# Mutations in a nanobody designed against a Bifidobacterium immunity protein

The starting design is a nanobody (VHH) modelled against an Immunity protein 35 domain-containing protein from Bifidobacterium.

Target: MDIHEAIKLAEQVYPNMGVFGAAQNDVAWIFGLDFKTAENHPSEVGLPQIAVDKQDGSIHQLTPGTDAFWHYMTPDTEEVPLSSL

Starting nanobody: QVQLVESGGGLVQAGGSLRLSCAASRRSHRPFTMAWFRQAPGKEREFVAKIRWSSGSTTYGDSVKGRFTISRDNAEYLVYLQMDSLKPEDTAVYYCAAGLNLTARTSPEGWDYWGQGTQVTVSS

The two are predicted to dock like this:
Amino acid sequence: MDIHEAIKLAEQVYPNMGVFGAAQNDVAWIFGLDFKTAENHPSEVGLPQIAVDKQDGSIHQLTPGTDAFWHYMTPDTEEVPLSSL
Amino acid sequence: QVQLVESGGGLVQAGGSLRLSCAASRRSHRPFTMAWFRQAPGKEREFVAKIRWSSGSTTYGDSVKGRFTISRDNAEYLVYLQMDSLKPEDTAVYYCAAGLNLTARTSPEGWDYWGQGTQVTVSS
């Protein structure tokens, strides 16, 4: 699936958020999410980072130390500039 | 895991300059964002500056804006903090930090790896 399809899937799961960072590797699209408005969001709350599996579109939270993180956050992961979207 | 090693700390007179360096390991996940934090005695760890590896985009804490400059060398995996117009209030242990989240915040909880710190002392 392409990045735009993956973004739509992410936004369906997190409807009050938008993509503020993107990356990819051979197995996944990776997104950093943040609230669409800056008002009253706590600065110390962890923000979601997710993988969208390129084969099946499944969504996985990427918390460091979890199996999902090690599976999807591969060493060859490269950032995708948001300006190219 | 990412290993971070700071250098360049020392004693400097007020109004002087100092340059800190942070070397990041290439053996694990490449961080998306690097930062400097500082902690003075009796205070909480304070955000100083962050830089995005891919774009070089920077953000500064209000107390250092205009005086400090963060930069990076992508090829060498090095991050620098150029500190100019130093004040006694800048005295602290300075920490390098690395973030594996694409959405980096300025609180310490948002950073995944930390160096051991380097002391900066600014005399009046």

The nanobody's CDR3 lays Leu102 and Thr103 across the target's strands. CDR1 meets the target's helical Phe69 and Trp70, and CDR2 reaches its loop residue Glu79. Numbering is sequential along each chain. All structures and outcomes here are computed predictions, with no binding measured. Each design mutates the reference, the best nanobody so far.

## Design 1: arginine 52 to tyrosine, asparagine 101 to aspartate, serine 107 to aspartate

Arg52 forms a salt bridge with target Glu79, Asn101 hydrogen-bonds to the target's Leu47 backbone, and Ser107 grazes its Ser43. The design is predicted to bind far worse. No reliable pose emerges; removing a positive charge and adding two negative ones may suit this acidic site poorly.

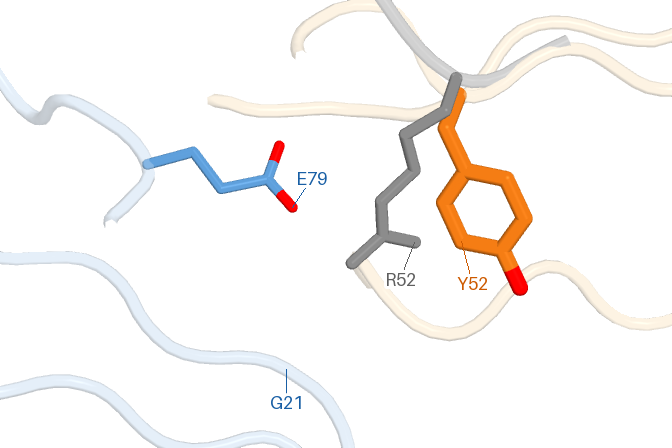
Arginine 52 to tyrosine, overlaid on the reference pose, with the old side chain gray, the new one orange, and target Gly21 and Glu79 blue. The close-ups each come from a single predicted structure, whose polar contacts are dashed; only those that persist from model to model count as bonds in the text.

## Design 2: histidine 29 to threonine, leucine 102 to proline, serine 107 to lysine

His29 rests on target Phe69, Trp70 and Met73, while Ser107 is peripheral. Leu102 covers the strands and bonds through its backbone to target Gln49. This combination ranks far lower and cannot be placed confidently. Proline, which lacks an amide hydrogen, may distort that stretch of CDR3.

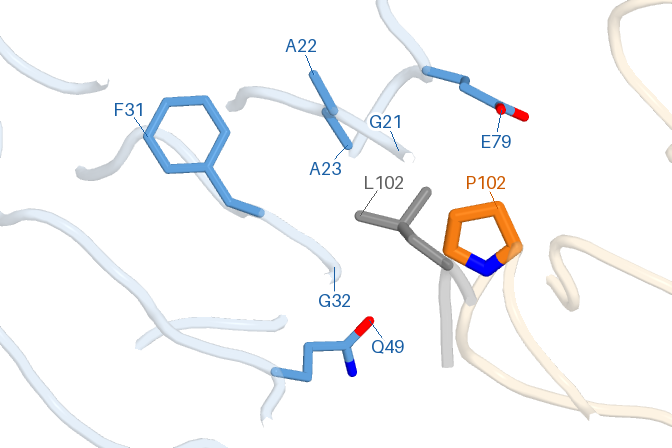
Leucine 102 to proline, overlaid on the reference pose near target Gly21, Phe31 and Gln49.

## Design 3: arginine 52 to tyrosine, asparagine 101 to aspartate, leucine 102 to lysine

Arg52 pairs with target Glu79, and both Asn101 and Leu102 touch target Gln49. Predicted binding is much worse, with an uncertain pose. Burying a lysine and losing the salt bridge could both contribute.

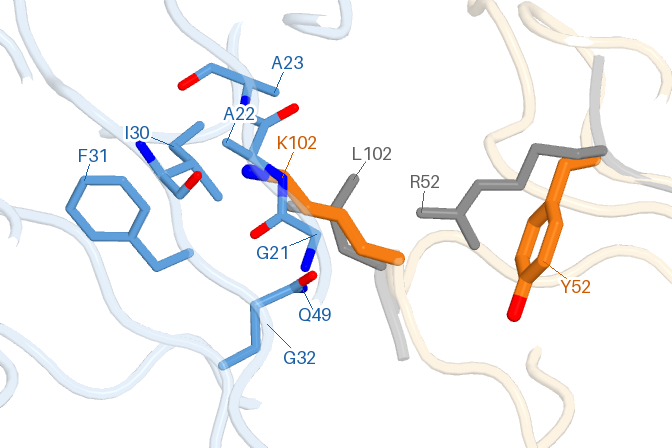
Leucine 102 to lysine and arginine 52 to tyrosine, overlaid on the reference pose near target Ala22, Ile30 and Phe31.

## Design 4: asparagine 101 to lysine, threonine 103 to phenylalanine, arginine 105 to histidine

All three original residues hydrogen-bond to the target's backbone, and Arg105 also pairs with its Asp34. Together the mutations are predicted to be very harmful. The pose becomes unclear, possibly because several polar contacts are disturbed at once.

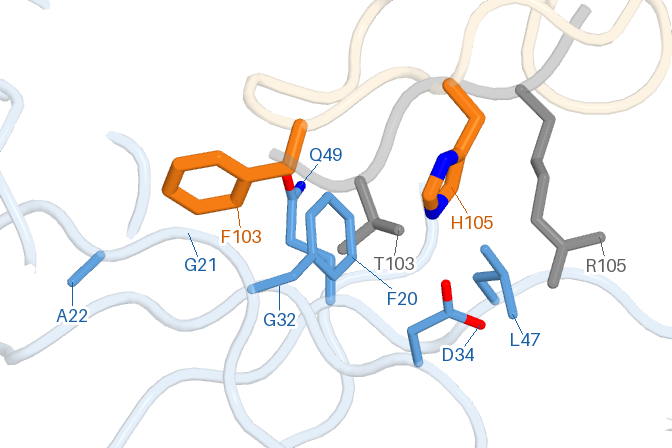
Threonine 103 to phenylalanine and arginine 105 to histidine, with target Phe20, Asp34 and Leu47.

## Design 5: histidine 29 to asparagine, serine 54 to arginine, asparagine 101 to glutamine

His29 meets the target's helix, Ser54 hydrogen-bonds to its Glu79, and Asn101 lies against its Gln49. The design ranks lower. Without a dependable pose, reduced packing on the helix is only one possible cause.

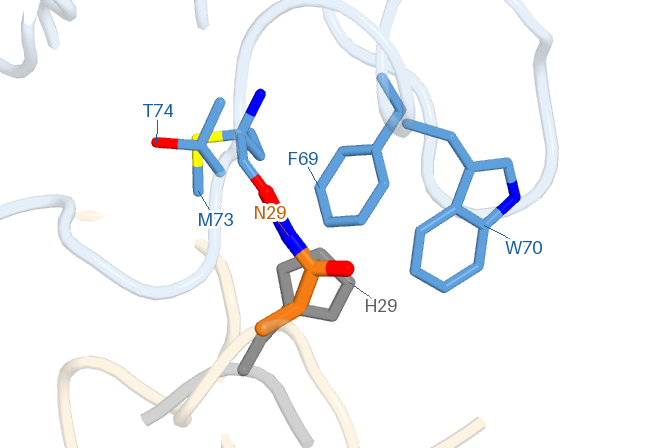
Histidine 29 to asparagine, with target Phe69, Trp70 and Met73.

## Design 6: aspartate 112 to serine

Asp112 in CDR3 only brushes target Pro64. The mutant is predicted to bind far worse and has no reliable pose. So slight a contact does not explain the result.

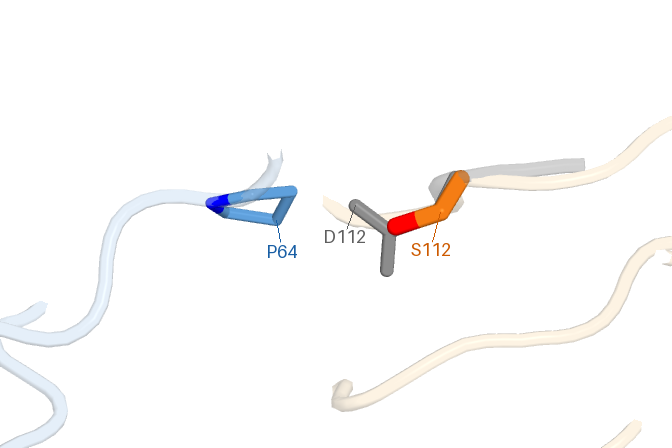
Aspartate 112 to serine, overlaid on the reference pose beside target Pro64.

## Design 7: phenylalanine 32 to isoleucine, arginine 105 to asparagine

Phe32 in CDR1 sits against target Ala23, Met73 and Thr77, and Arg105 pairs with target Asp34. The pair of mutations ranks much lower. Placement is uncertain, but the shorter side chains may fail to reach these partners.

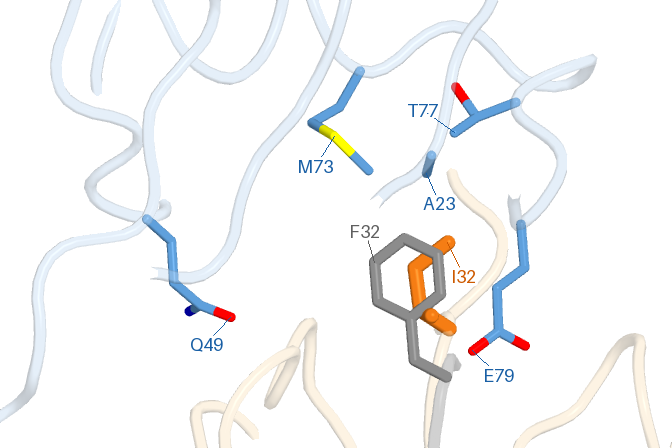
Phenylalanine 32 to isoleucine, with target Ala23, Met73 and Thr77.

## Design 8: leucine 102 to methionine, threonine 103 to glutamine

Leu102 covers target Ile30 and Phe31, while Thr103 bonds to the backbone of target Gly32 and Leu33. The design is predicted to bind much worse, and its pose is unresolved. Longer, more flexible side chains may fit the strands poorly.

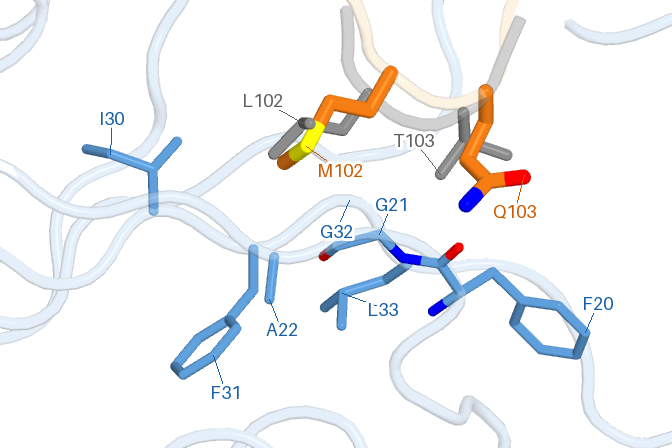
Leucine 102 to methionine and threonine 103 to glutamine, with target Phe20, Ile30 and Gly32.

## Design 9: arginine 30 to lysine

Arg30 in CDR1 skims target Thr77. The mutation is predicted to be harmless but brings no gain, so the reference stays. Lys30 keeps the charge and finds no lasting partner, consistent with a peripheral role. Elsewhere, Thr103 loses its bond to target Leu33.

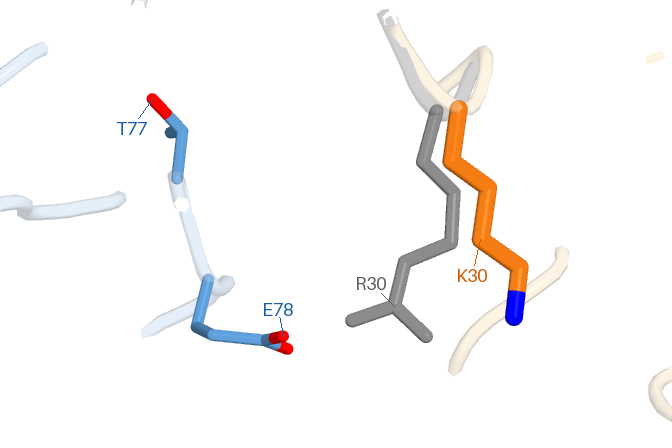
Arginine 30 to lysine, with target Thr77 and Glu78.

## Design 10: serine 28 to glycine, leucine 100 to phenylalanine, threonine 103 to leucine

Ser28 has no stable partner, Leu100 touches target Phe69 and Gln49, and Thr103 bonds to a target strand. This design ranks higher and becomes the reference.

Leu103 trades hydrogen bonds for packing against target Phe20, Gly32, Leu33 and Pro42. Phe100 keeps its predecessor's contacts, Gly28 grazes target Pro75, and Asn101 releases target Leu47 and Gln49. Greater hydrophobic burial may explain the gain, though no single mutation can be credited.

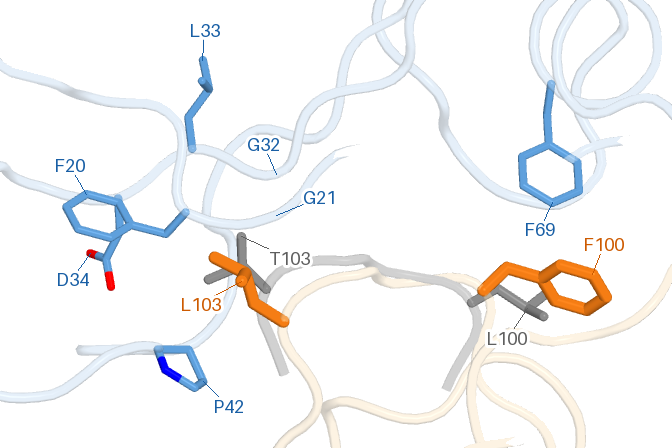
Threonine 103 to leucine and leucine 100 to phenylalanine, with target Phe20, Pro42 and Phe69.

## Design 11: tryptophan 53 to arginine

Trp53 in CDR2 makes no consistent target contact. Its replacement is predicted to be helpful and is kept. Arg53 forms a salt bridge with target Glu78 and bonds to the backbone of target Thr77, suggesting that positive charge suits this acidic loop. Arg30 also gains a bond to the target's Pro75 backbone.

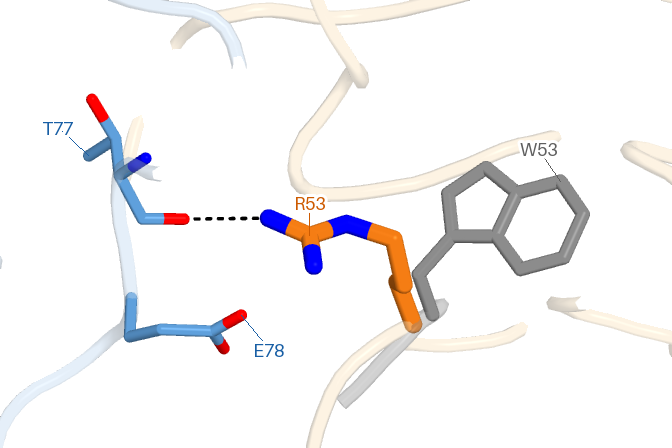
Tryptophan 53 to arginine, with target Thr77 and Glu78.

## Design 12: leucine 102 to glutamine

Leu102 nestles among target Gly21, Ala22, Ile30, Phe31 and Gly32. With glutamine, the design ranks far lower and loses its defined pose. A polar amide is probably costly to bury on this largely nonpolar patch.

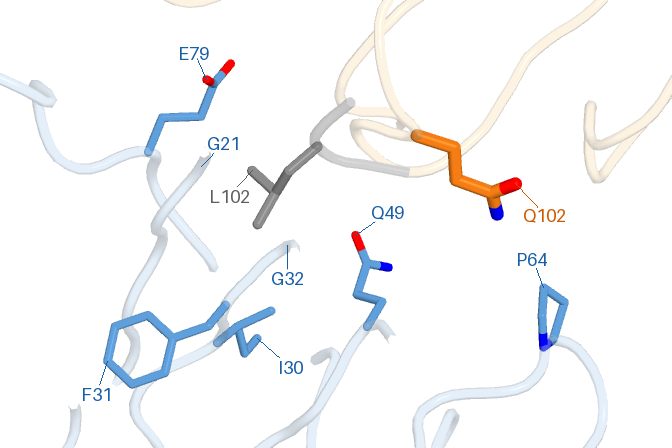
Leucine 102 to glutamine, overlaid on the reference pose near target Gly21, Ile30 and Phe31.

## Design 13: arginine 30 to lysine, alanine 104 to valine

Arg30 now engages target Pro75 and Glu78, while Ala104 has no steady partner. The design is predicted to bind better, and both mutations are kept. Lys30 only brushes those two residues, Val104 grazes target Pro42, and Arg105 gains a bond to that proline's backbone. Valine may help position CDR3, although these contacts explain little.

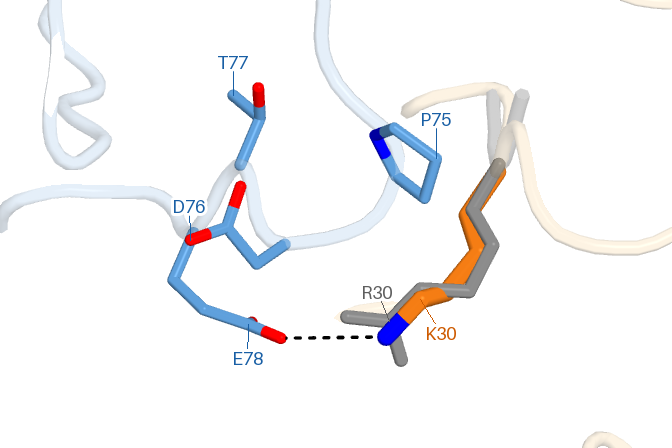
Arginine 30 to lysine, with target Pro75 and Glu78.

## Design 14: valine 104 to alanine, aspartate 112 to serine

Val104 lightly touches target Pro42, and Asp112 now rests on target Pro64. The ranking is essentially unchanged, and the reference stays. Both contacts persist, while Arg105 shifts its hydrogen bond to the backbone of target Glu44. Given design 6, the effect of Ser112 appears to depend on the surrounding sequence.

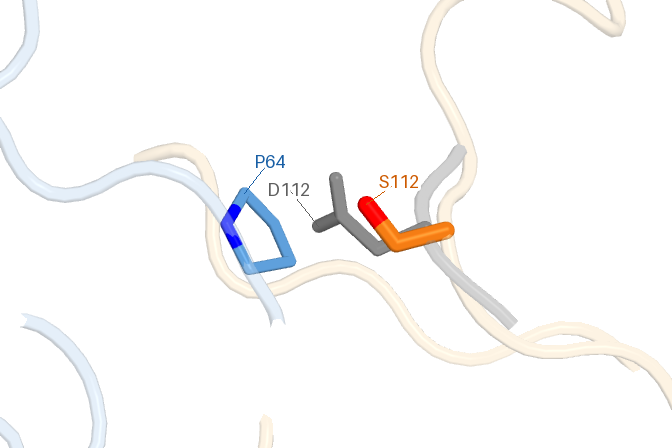
Aspartate 112 to serine, beside target Pro64.

## Design 15: arginine 53 to serine, glutamate 109 to isoleucine

Arg53 pairs with target Glu78, and Glu109 in CDR3 leans on target Val45. The combination is predicted to be harmful. Ile109 retains its contact but Ser53 has none, making the lost salt bridge the likelier cause.

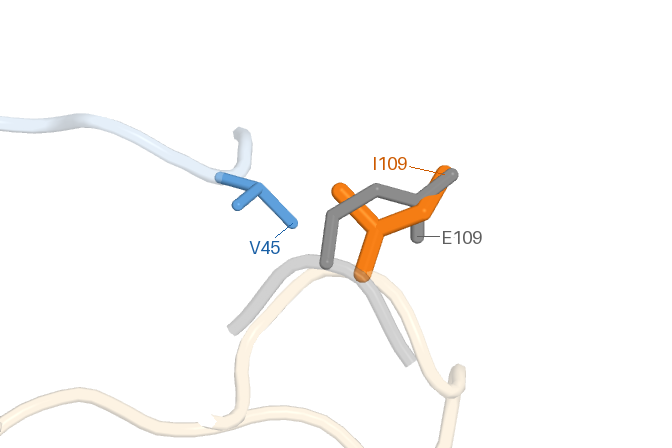
Glutamate 109 to isoleucine, beside target Val45.

## Design 16: arginine 26 to phenylalanine, arginine 52 to methionine, serine 54 to tyrosine

Arg26 lies against target Trp70, while Arg52 and Ser54 hold target Glu79. The design ranks far lower. Phe26 and Met52 make only glancing contacts, and Tyr54 covers target Glu78 and Glu79 without hydrogen bonding. Packing probably cannot replace the carboxylate's polar partners.

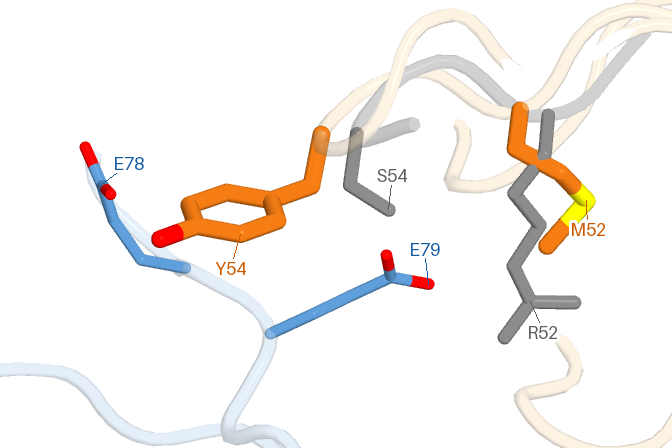
Serine 54 to tyrosine and arginine 52 to methionine, with target Glu78 and Glu79.

## Design 17: glycine 28 to alanine, phenylalanine 32 to tyrosine, aspartate 112 to glycine

Gly28 skims target Pro75, Phe32 sits among target Ala23, Met73, Thr77 and Glu79, and Asp112 meets target Pro64. Much worse binding is predicted. Ala28 changes little, but Tyr32 loses target Thr77 and Gly112 loses target Pro64. A crowded hydroxyl or a looser CDR3 could be responsible.

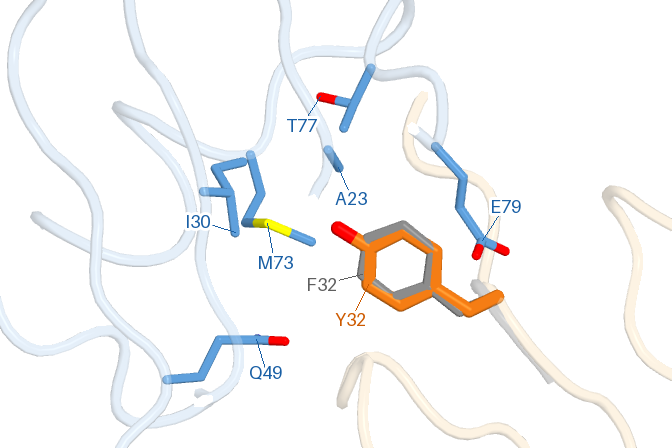
Phenylalanine 32 to tyrosine, with target Ala23, Met73 and Thr77.

## Design 18: histidine 29 to proline, methionine 34 to isoleucine, aspartate 112 to serine

His29 touches target Trp70, Thr74 and Pro75 and bonds to the backbone of target Met73. Met34 has no regular target contact, and Asp112 meets target Pro64. The design ranks higher, and all three mutations are kept.

Pro29 settles against target Phe69, Trp70 and Met73, Ile34 stays off the interface, and Ser112 retains its contact. Proline may stiffen CDR1 while matching the aromatic surface, but its effect is not isolated.

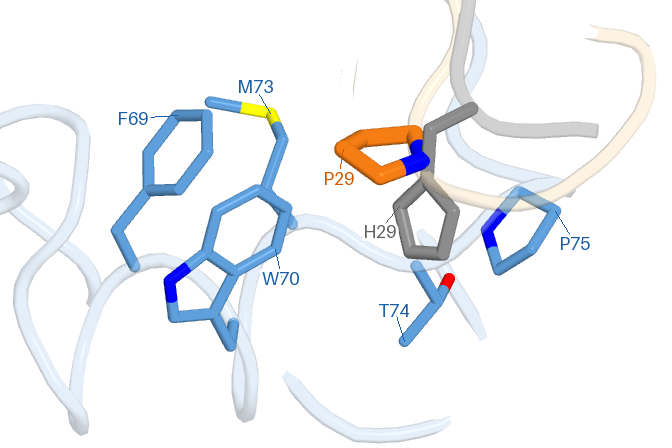
Histidine 29 to proline, with target Phe69, Trp70 and Met73.

## The final nanobody and what the predictions favor

Design 18 is the best overall and is predicted to bind far better than the start. It carries Gly28, Pro29, Lys30, Ile34, Arg53, Phe100, Leu103, Val104 and Ser112.

Final nanobody: QVQLVESGGGLVQAGGSLRLSCAASRRGPKPFTIAWFRQAPGKEREFVAKIRRSSGSTTYGDSVKGRFTISRDNAEYLVYLQMDSLKPEDTAVYYCAAGFNLLVRTSPEGWSYWGQGTQVTVSS

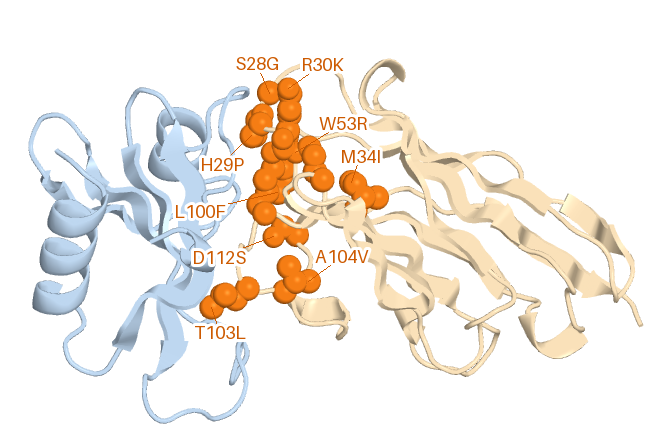
The final complex, with the target pale blue, the nanobody pale orange and mutated side chains as orange spheres.

The predictions favor a hydrophobic center, with nanobody Leu102 and Leu103 on the target's strands. Nonpolar rings at nanobody positions 29, 32 and 100 extend it over target Phe69, Trp70 and Met73. The acidic loop calls for charged and polar partners: Arg52 and Ser54 for target Glu79, and Arg53 for target Glu78.

The clearest mutation to avoid is leucine 102 to glutamine. Proline, lysine and methionine there also rank far lower, though only tested alongside other mutations. With the same caveat, the predictions disfavor replacing nanobody Phe32, Arg52, Arg53, Ser54 or Arg105. Peripheral positions such as 112 need judging in the context of the whole sequence.